Q: The target is a transposase from Collinsella aerofaciens, with this sequence: ERPKDLMPLLARGRKAASALEESVLASLRSVATVWKEARSQVESCDARIRALLEANAPALLGVEGCGTTTAAALVVAVGDNPGRLKGEAAFSMLCGVSPIPASSGKTERHRLNRGGNRQANWALYEIAIKRMAYDERTRRYVARRTSEGKSRREAIRCLKRYIAREVYRVLMDPNPDGAAPEGPELAKMRKAMRVTQKQAAAELGLSAATLGHLERGKRRSTKLERRYYELLCELKGALPQTAS

The starting minibinder is: MKLTKYQKIIHFLFAKFKNYLSFEEIVKIMDIVDKELGFTEEDRKENEQLLEDYKDAFEEMEE

The two are predicted to dock like this:
Amino acid sequence: ERPKDLMPLLARGRKAASALEESVLASLRSVATVWKEARSQVESCDARIRALLEANAPALLGVEGCGTTTAAALVVAVGDNPGRLKGEAAFSMLCGVSPIPASSGKTERHRLNRGGNRQANWALYEIAIKRMAYDERTRRYVARRTSEGKSRREAIRCLKRYIAREVYRVLMDPNPDGAAPEGPELAKMRKAMRVTQKQAAAELGLSAATLGHLERGKRRSTKLERRYYELLCELKGALPQTAS
Amino acid sequence: MKLTKYQKIIHFLFAKFKNYLSFEEIVKIMDIVDKELGFTEEDRKENEQLLEDYKDAFEEMEE
């Protein structure tokens, strides 16, 4: 499962029958070495970046799917535009997740890619892909958007815009502690909407018992409270059928 | 929040090589890593959509 298992096999490689086979074997050894070295370098850089993020933008590390490299790319994109980012829409444009005009045939397929903007756009895409890989709520969101007629790419673009708004609130909001209400308040919201604990837990990928602990304040998790609040807001606000 | 070991490798390879290699070249590296580390065709199939999403991400960045 690790380069460790790969290295011994390559080191014992059979003697190549030709110069081409020798070149291929050398390339495989080089790849294994690059993999091991790159992983070590990433781990070292990751620790240093994490320390800087903890000191300067710790809330960003709490965003689900947002690791240190991803967070760093987002912080750099903001820092490269120190002036006038005045809202979620401007941040979305900075990250390249604004809707692409559909009107002009093929000529509008080219997007402007700048260093910071490209990296920020990839960062949001990476968060989306990670969430889709392990978070059932995210998969259901994408499935819902596609059942409404959107392509998967359009659905992912919607998800990326949602993540951009989440990142903006965490990074630029004057009150980053404007995190979700605590569990008891979330329980009141759920009950007011006539959603059972079981239903809400299923949407979050939790057991009803776990959600109950969160609701009573016996378990504290900023990420879970935020996910729960966002779910309740979505259910309350019902997605408009305006653009089908 | 639980990425499988295979998923961690997939994310690592794309994060490391996205600026240097094409999607197809990274998949070729995955083929080598799969064989040498004992990942199966079943592991690849379980993550087919993840790979498709990365392919779409490359296409979007090229635009």

A: All structures and outcomes here come from comparing computed predictions, not from measurements.

Q: Would aspartate in place of the binder's Asn19 be a gain or a loss for binding?

A: A predicted gain. Asn19, in a loop, only grazes the target's Gln119. Aspartate hydrogen-bonds to it, plausibly because a carboxylate is a stronger acceptor, though the binder also shifts position. This mutant becomes the template for further replacements.

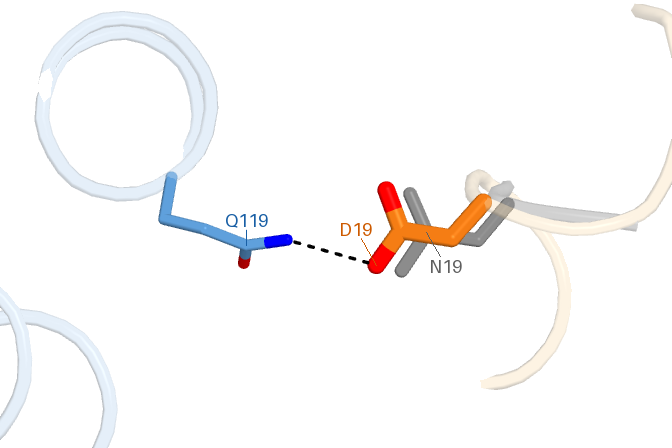
Aspartate (orange) in place of Asn19 (gray), with the target's Gln119 (blue). Throughout, dashed lines are the polar contacts of just the one model drawn; the discussion ignores those that don't recur across predictions.

Q: Do leucines in place of Ile9, Phe14 and Ala57 disrupt association?

A: Yes, severely, in the prediction. In the template, Ile9 rests on the target's Trp35, Phe14 brushes its Trp122, and Ala57 fits against its Trp122 and Tyr125. Leucine may crowd that last spot, but the mutant cannot be placed reliably, so the cause is uncertain. The template stays.

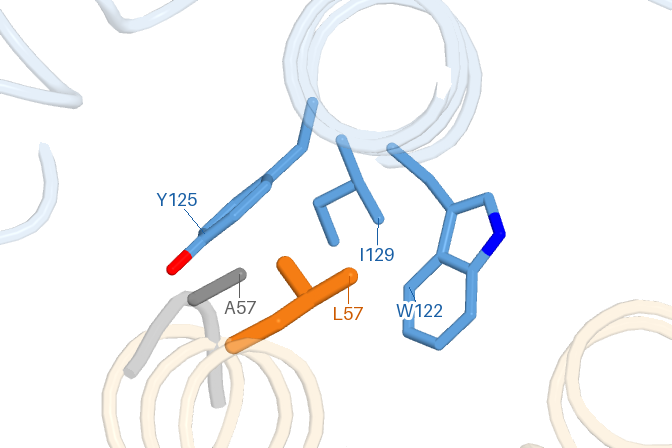
Leucine in place of Ala57, with the target's Trp122, Tyr125 and Ile129.

Q: Will the target be bound less tightly with isoleucine in place of Leu13?

A: No, about equally tightly, as modelled. Leu13, in the first helix, has no consistent contact in this template. Isoleucine reaches the target's Trp35 without evident benefit, so leucine remains.

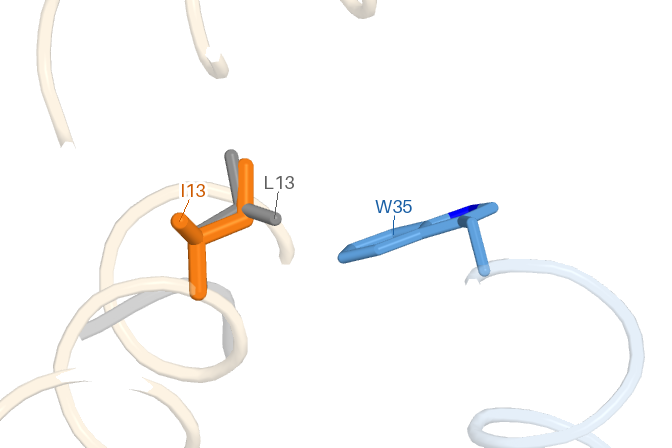
Isoleucine in place of Leu13, with the target's Trp35.

Q: Is the mutant with isoleucine in place of Leu50, glutamine in place of Glu52 and leucine in place of Asp56 worse at binding?

A: No, it's predicted to be better. All three lie in the third helix. Position 50 moves its packing from the target's Ile129 to Ala133, while 52 stays clear of the target. Asp56 lay against the target's Arg153, whereas leucine lightly touches that residue, Tyr125 and Ile156. A better nonpolar fit may help, but no replacement can be credited alone. All three enter the template.

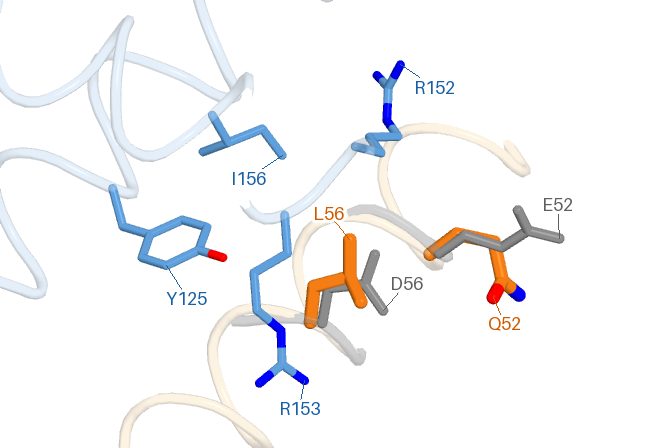
Leucine in place of Asp56 and glutamine in place of Glu52, with the target's Tyr125, Arg152, Arg153 and Ile156.

Q: Would asparagine in place of Phe12, glutamine in place of Lys16 and glutamate in place of Ile32 be a gain or a loss?

A: A computed gain. Position 12 gives up the target's Val42 and only skims its Trp35. Gln16 packs against and hydrogen-bonds to Trp35, where lysine had no lasting partner. Position 32, in the second helix, trades packing on the target's Val31 for a salt bridge to its Arg29. The binder's Phe17 also gains contact with Trp35, and its Glu36 pairs with the target's Lys36. These added contacts may together explain the gain, and this becomes the template.

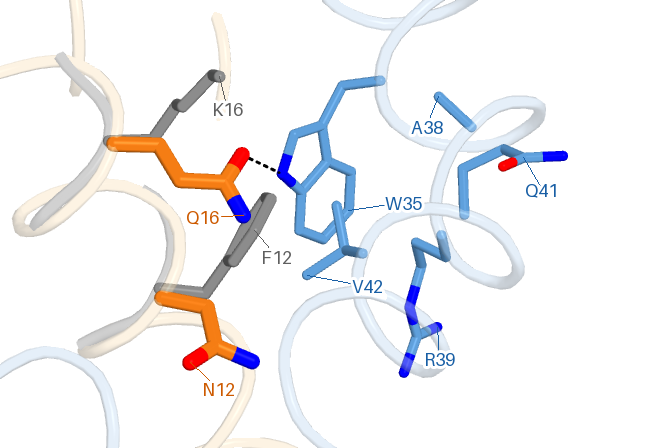
Glutamine in place of Lys16 and asparagine in place of Phe12, with the target's Trp35, Arg39 and Val42.

Q: Do phenylalanine in place of Asn12, aspartate in place of Glu60 and asparagine in place of Glu62 disrupt association?

A: No, predicted association is essentially unaffected. Phe12 covers the target's Trp35, Arg39 and Val42. Position 60 switches its salt bridge from the target's Arg157 to Arg153 and adds a hydrogen bond to its Tyr125. Position 62 still just grazes the target's Arg118, while the binder's Glu36 loses packing against Lys36 opposite. None of the replacements is kept.

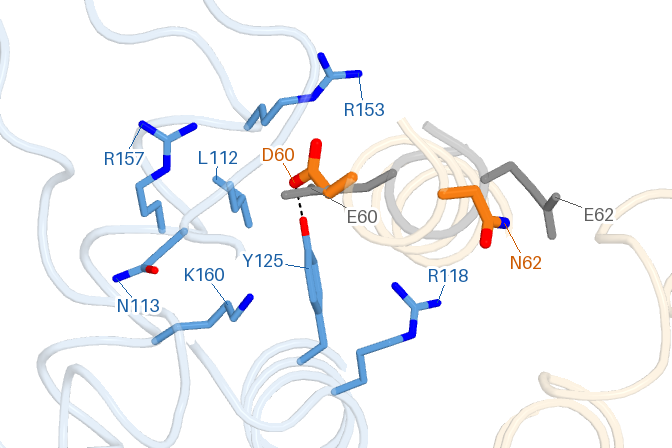
Aspartate in place of Glu60 and asparagine in place of Glu62, with the target's Arg118, Tyr125, Arg153 and Arg157.

Q: Will the target be bound less tightly with only aspartate in place of Glu60?

A: No, the expected strength is similar. Glutamate packs against the target's Tyr125 and pairs with its Arg157. Aspartate does both, and also pairs with Arg153 and hydrogen-bonds to Tyr125. Either acid seems to suit this basic patch, and Glu60 stays.

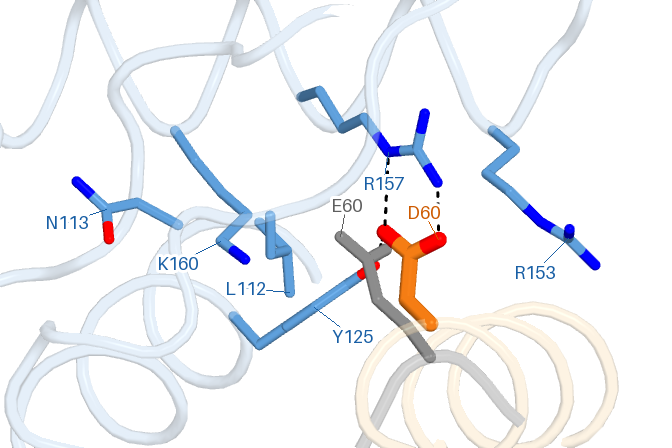
Aspartate in place of Glu60, with the target's Tyr125, Arg153 and Arg157.

Q: Is the mutant with tyrosine in place of Phe23 a worse binder?

A: No, the two are predicted to be comparable. Neither ring, in the second helix, makes sustained contact with the target, so the added hydroxyl presumably has little to offer. Phe23 is retained.

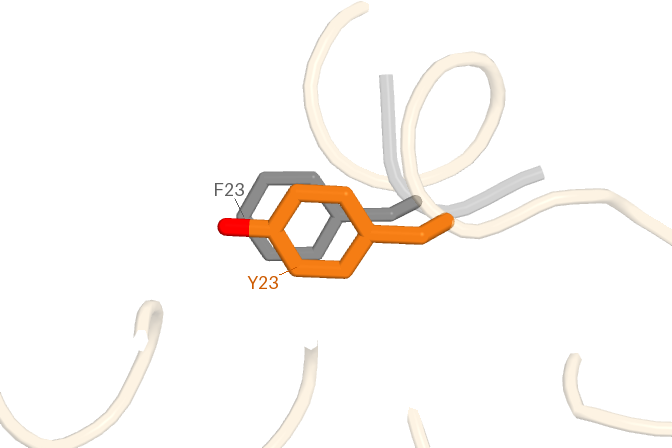
Tyrosine in place of Phe23, with no target residue near enough to draw.

Q: Would valine in place of Ile9 be a gain or a loss?

A: Neither, by prediction. Both branched side chains rest on the target's Trp35, suggesting that isoleucine's extra carbon is dispensable. Elsewhere, the binder's Val33 gains packing and its Glu36 loses some. The template is unchanged.

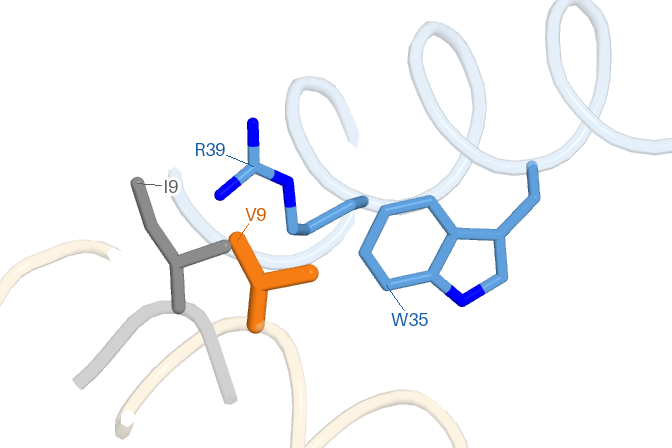
Valine in place of Ile9, with the target's Trp35 and Arg39.

Q: Do phenylalanine in place of Asn12, aspartate in place of Glu24 and aspartate in place of Glu60 disrupt association?

A: No, modelled association barely changes. Phe12 meets the target's Trp35 and Val42, Asp60 again engages its Tyr125, Arg153 and Arg157, and neither acid at 24 holds a contact. The binder's Glu36 again loses packing. Since restoring Phe12 twice makes little difference, Asn12 probably did not drive the earlier gain. The template stands.

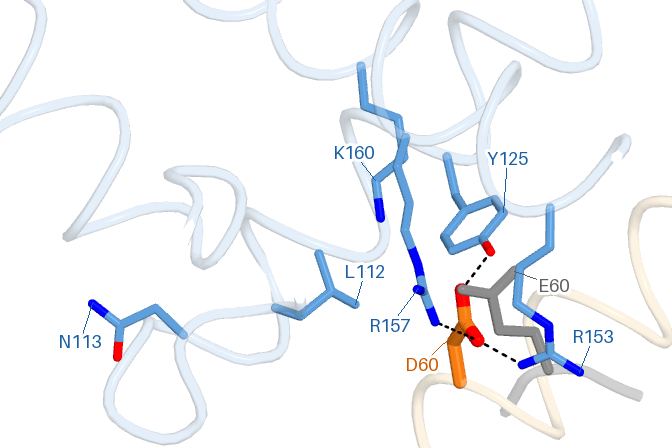
Aspartate in place of Glu60, with the target's Tyr125, Arg153 and Arg157.

Q: Will the target be bound less tightly with asparagine in place of His11, lysine in place of Gln16 and leucine in place of Ile50?

A: Yes, much less tightly, in the prediction. His11 spans the target's Ile129 and Lys130, but the smaller asparagine keeps only Lys130. Lys16 loses glutamine's hydrogen bond and packing with the target's Trp35, merely brushing its Val42. Leu50 only skims the target's Ala133 and Ile129, and the binder's Met61 leaves the target's Asn121. Several contacts thin at once, so the blame cannot be divided. The mutant is dropped.

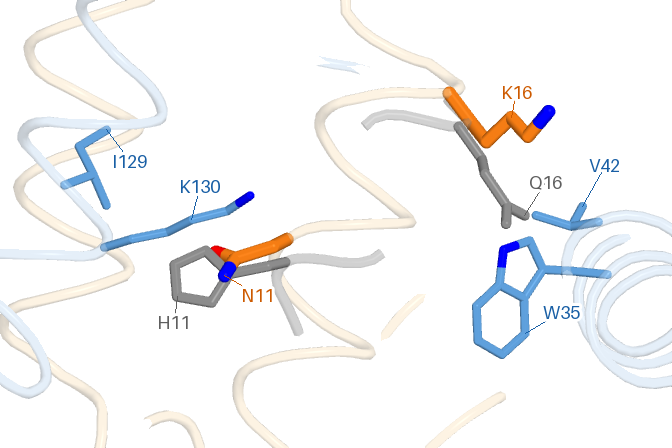
Lysine in place of Gln16 and asparagine in place of His11, with the target's Trp35, Val42, Ile129 and Lys130.

Q: Is the mutant with histidine in place of Leu3, tyrosine in place of Glu25 and arginine in place of Glu63 worse at binding?

A: Yes, it's predicted to be far worse. In the template, Leu3 lies against the target's Lys130 and Tyr134, Glu25 has no regular partner, and Glu63 grazes the target's His110 and Arg153. Losing nonpolar packing or bringing positive charge near an arginine could hurt, but no dependable arrangement emerges to check either idea. The template stays.

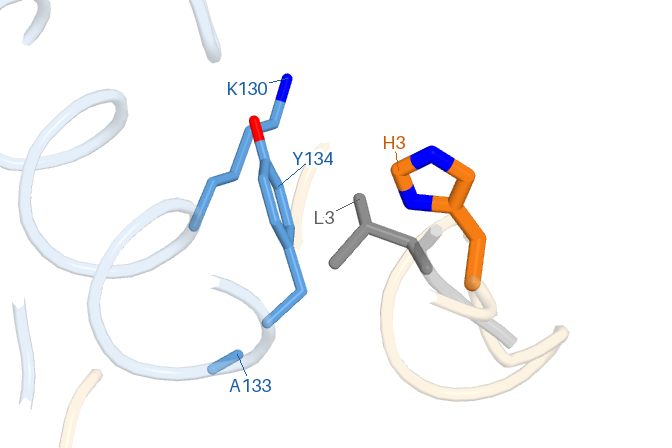
Histidine in place of Leu3, overlaid on the template's pose, with the target's Lys130, Ala133 and Tyr134.

Q: Would glutamine in place of Glu63 be a gain or a loss?

A: Neither, as computed. This terminal residue exchanges faint contacts with the target's His110 and Arg153 for an equally faint one with its Arg118. The negative charge appears unnecessary, though Glu63 remains.

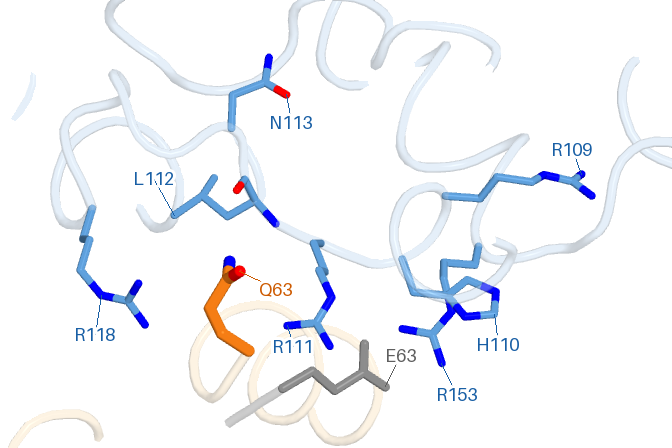
Glutamine in place of Glu63, with the target's His110, Arg118 and Arg153.

Q: Do aspartate in place of Leu3, glutamate in place of Ile29 and tryptophan in place of Ile50 disrupt association?

A: Yes, predicted association is badly disrupted. Asp3 forms a salt bridge to the target's Lys130 and a hydrogen bond to its Tyr134. However, Glu29 abandons the target's Leu28, Val31 and Ala32, a nonpolar patch ill suited to a charge, and bulky Trp50 meets its Ile129 instead of Ala133. The binder shifts, losing contacts through Ile9, His11 and Asp19. The new polar bonds apparently cannot compensate, and the mutant is set aside.

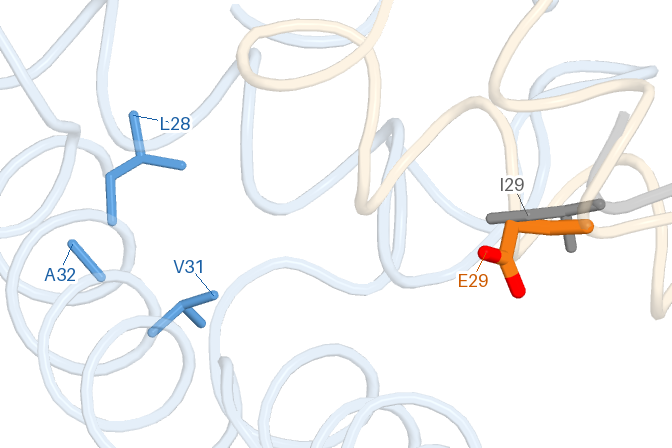
Glutamate in place of Ile29, with the target's Leu28, Val31 and Ala32.

Q: Will the target be bound less tightly with glycine in place of Phe14, methionine in place of Phe17 and tryptophan in place of Tyr54?

A: Yes, the modelled loss is large. Gly14 gives up a light touch on the target's Trp122 and may destabilize the first helix. Met17 only skims the target's Val31 and Trp35, where phenylalanine packed. Trp54 keeps the target's Trp122 and Ile129 and adds its Glu126, but the binder moves, and its Ile9, Lys18 and Glu36 lose contacts. Any of the three could be responsible, and none is kept.

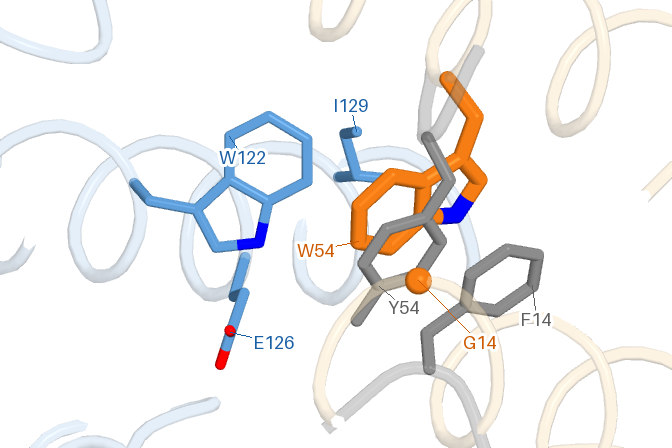
Tryptophan in place of Tyr54 and glycine in place of Phe14, with the target's Trp122, Glu126 and Ile129.

Q: Is the mutant with glutamine in place of His11, tyrosine in place of Leu56 and glutamate in place of Met61 worse at binding?

A: Yes, far worse, by prediction. Gln11 loses the target's Ile129, while Tyr56 settles against its Arg152 and Arg153. Met61 packed against the target's Arg118 and Asn121, with a backbone hydrogen bond to Arg118. Glutamate only brushes that arginine and the target's Trp122, despite its complementary charge. The binder shifts, and although its Tyr54 gains a hydrogen bond, its Ile9, Leu13 and Lys18 lose contacts. These combined losses may explain the result, and the template stands.

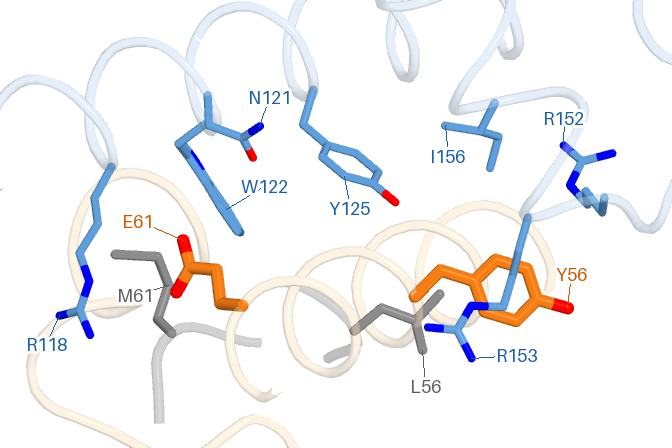
Glutamate in place of Met61 and tyrosine in place of Leu56, with the target's Arg118, Asn121, Trp122, Arg152 and Arg153.

Q: Which design is best overall?

A: The template carrying Asn12, Gln16, Asp19, Glu32, Ile50, Gln52 and Leu56, which is predicted to bind far better than the starting design.

Its sequence is: MKLTKYQKIIHNLFAQFKDYLSFEEIVKIMDEVDKELGFTEEDRKENEQILQDYKLAFEEMEE

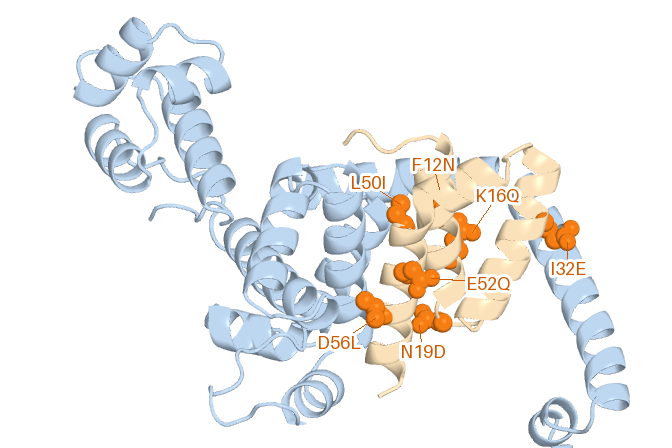
The final complex, with the target pale blue, the binder pale orange and side chains that differ from the start as orange spheres.

Q: What does this target want from a binder?

A: The predictions favor covering two largely nonpolar areas. Around the target's Trp35 and Val31, the binder supplies branched side chains at 9, 13 and 29, an aromatic Phe17 and a hydrogen-bonding Gln16. Along the target's Trp122, Tyr125, Ile129 and Ala133, it supplies Ile50, aromatic Tyr54 and Phe58, and small Ala57. Leu3, His11 and Met61 extend the packing.

Polar partners complete the modelled interface. The binder's Lys18 and Asp19 hydrogen-bond to the target's Gln119, and acids at 32, 36, 53, 59 and 60 pair with the target's Arg29, Lys36, Arg152, Arg153 and Arg157, respectively.

Conservative replacements at 9, 13, 23, 60 and 63 appear tolerated. The predictions discourage putting charges at packing positions 3, 29 and 61, enlarging 50, 54 or 57, and giving up His11, Phe14, Gln16 or Phe17, though each warning rests on mutants with several replacements.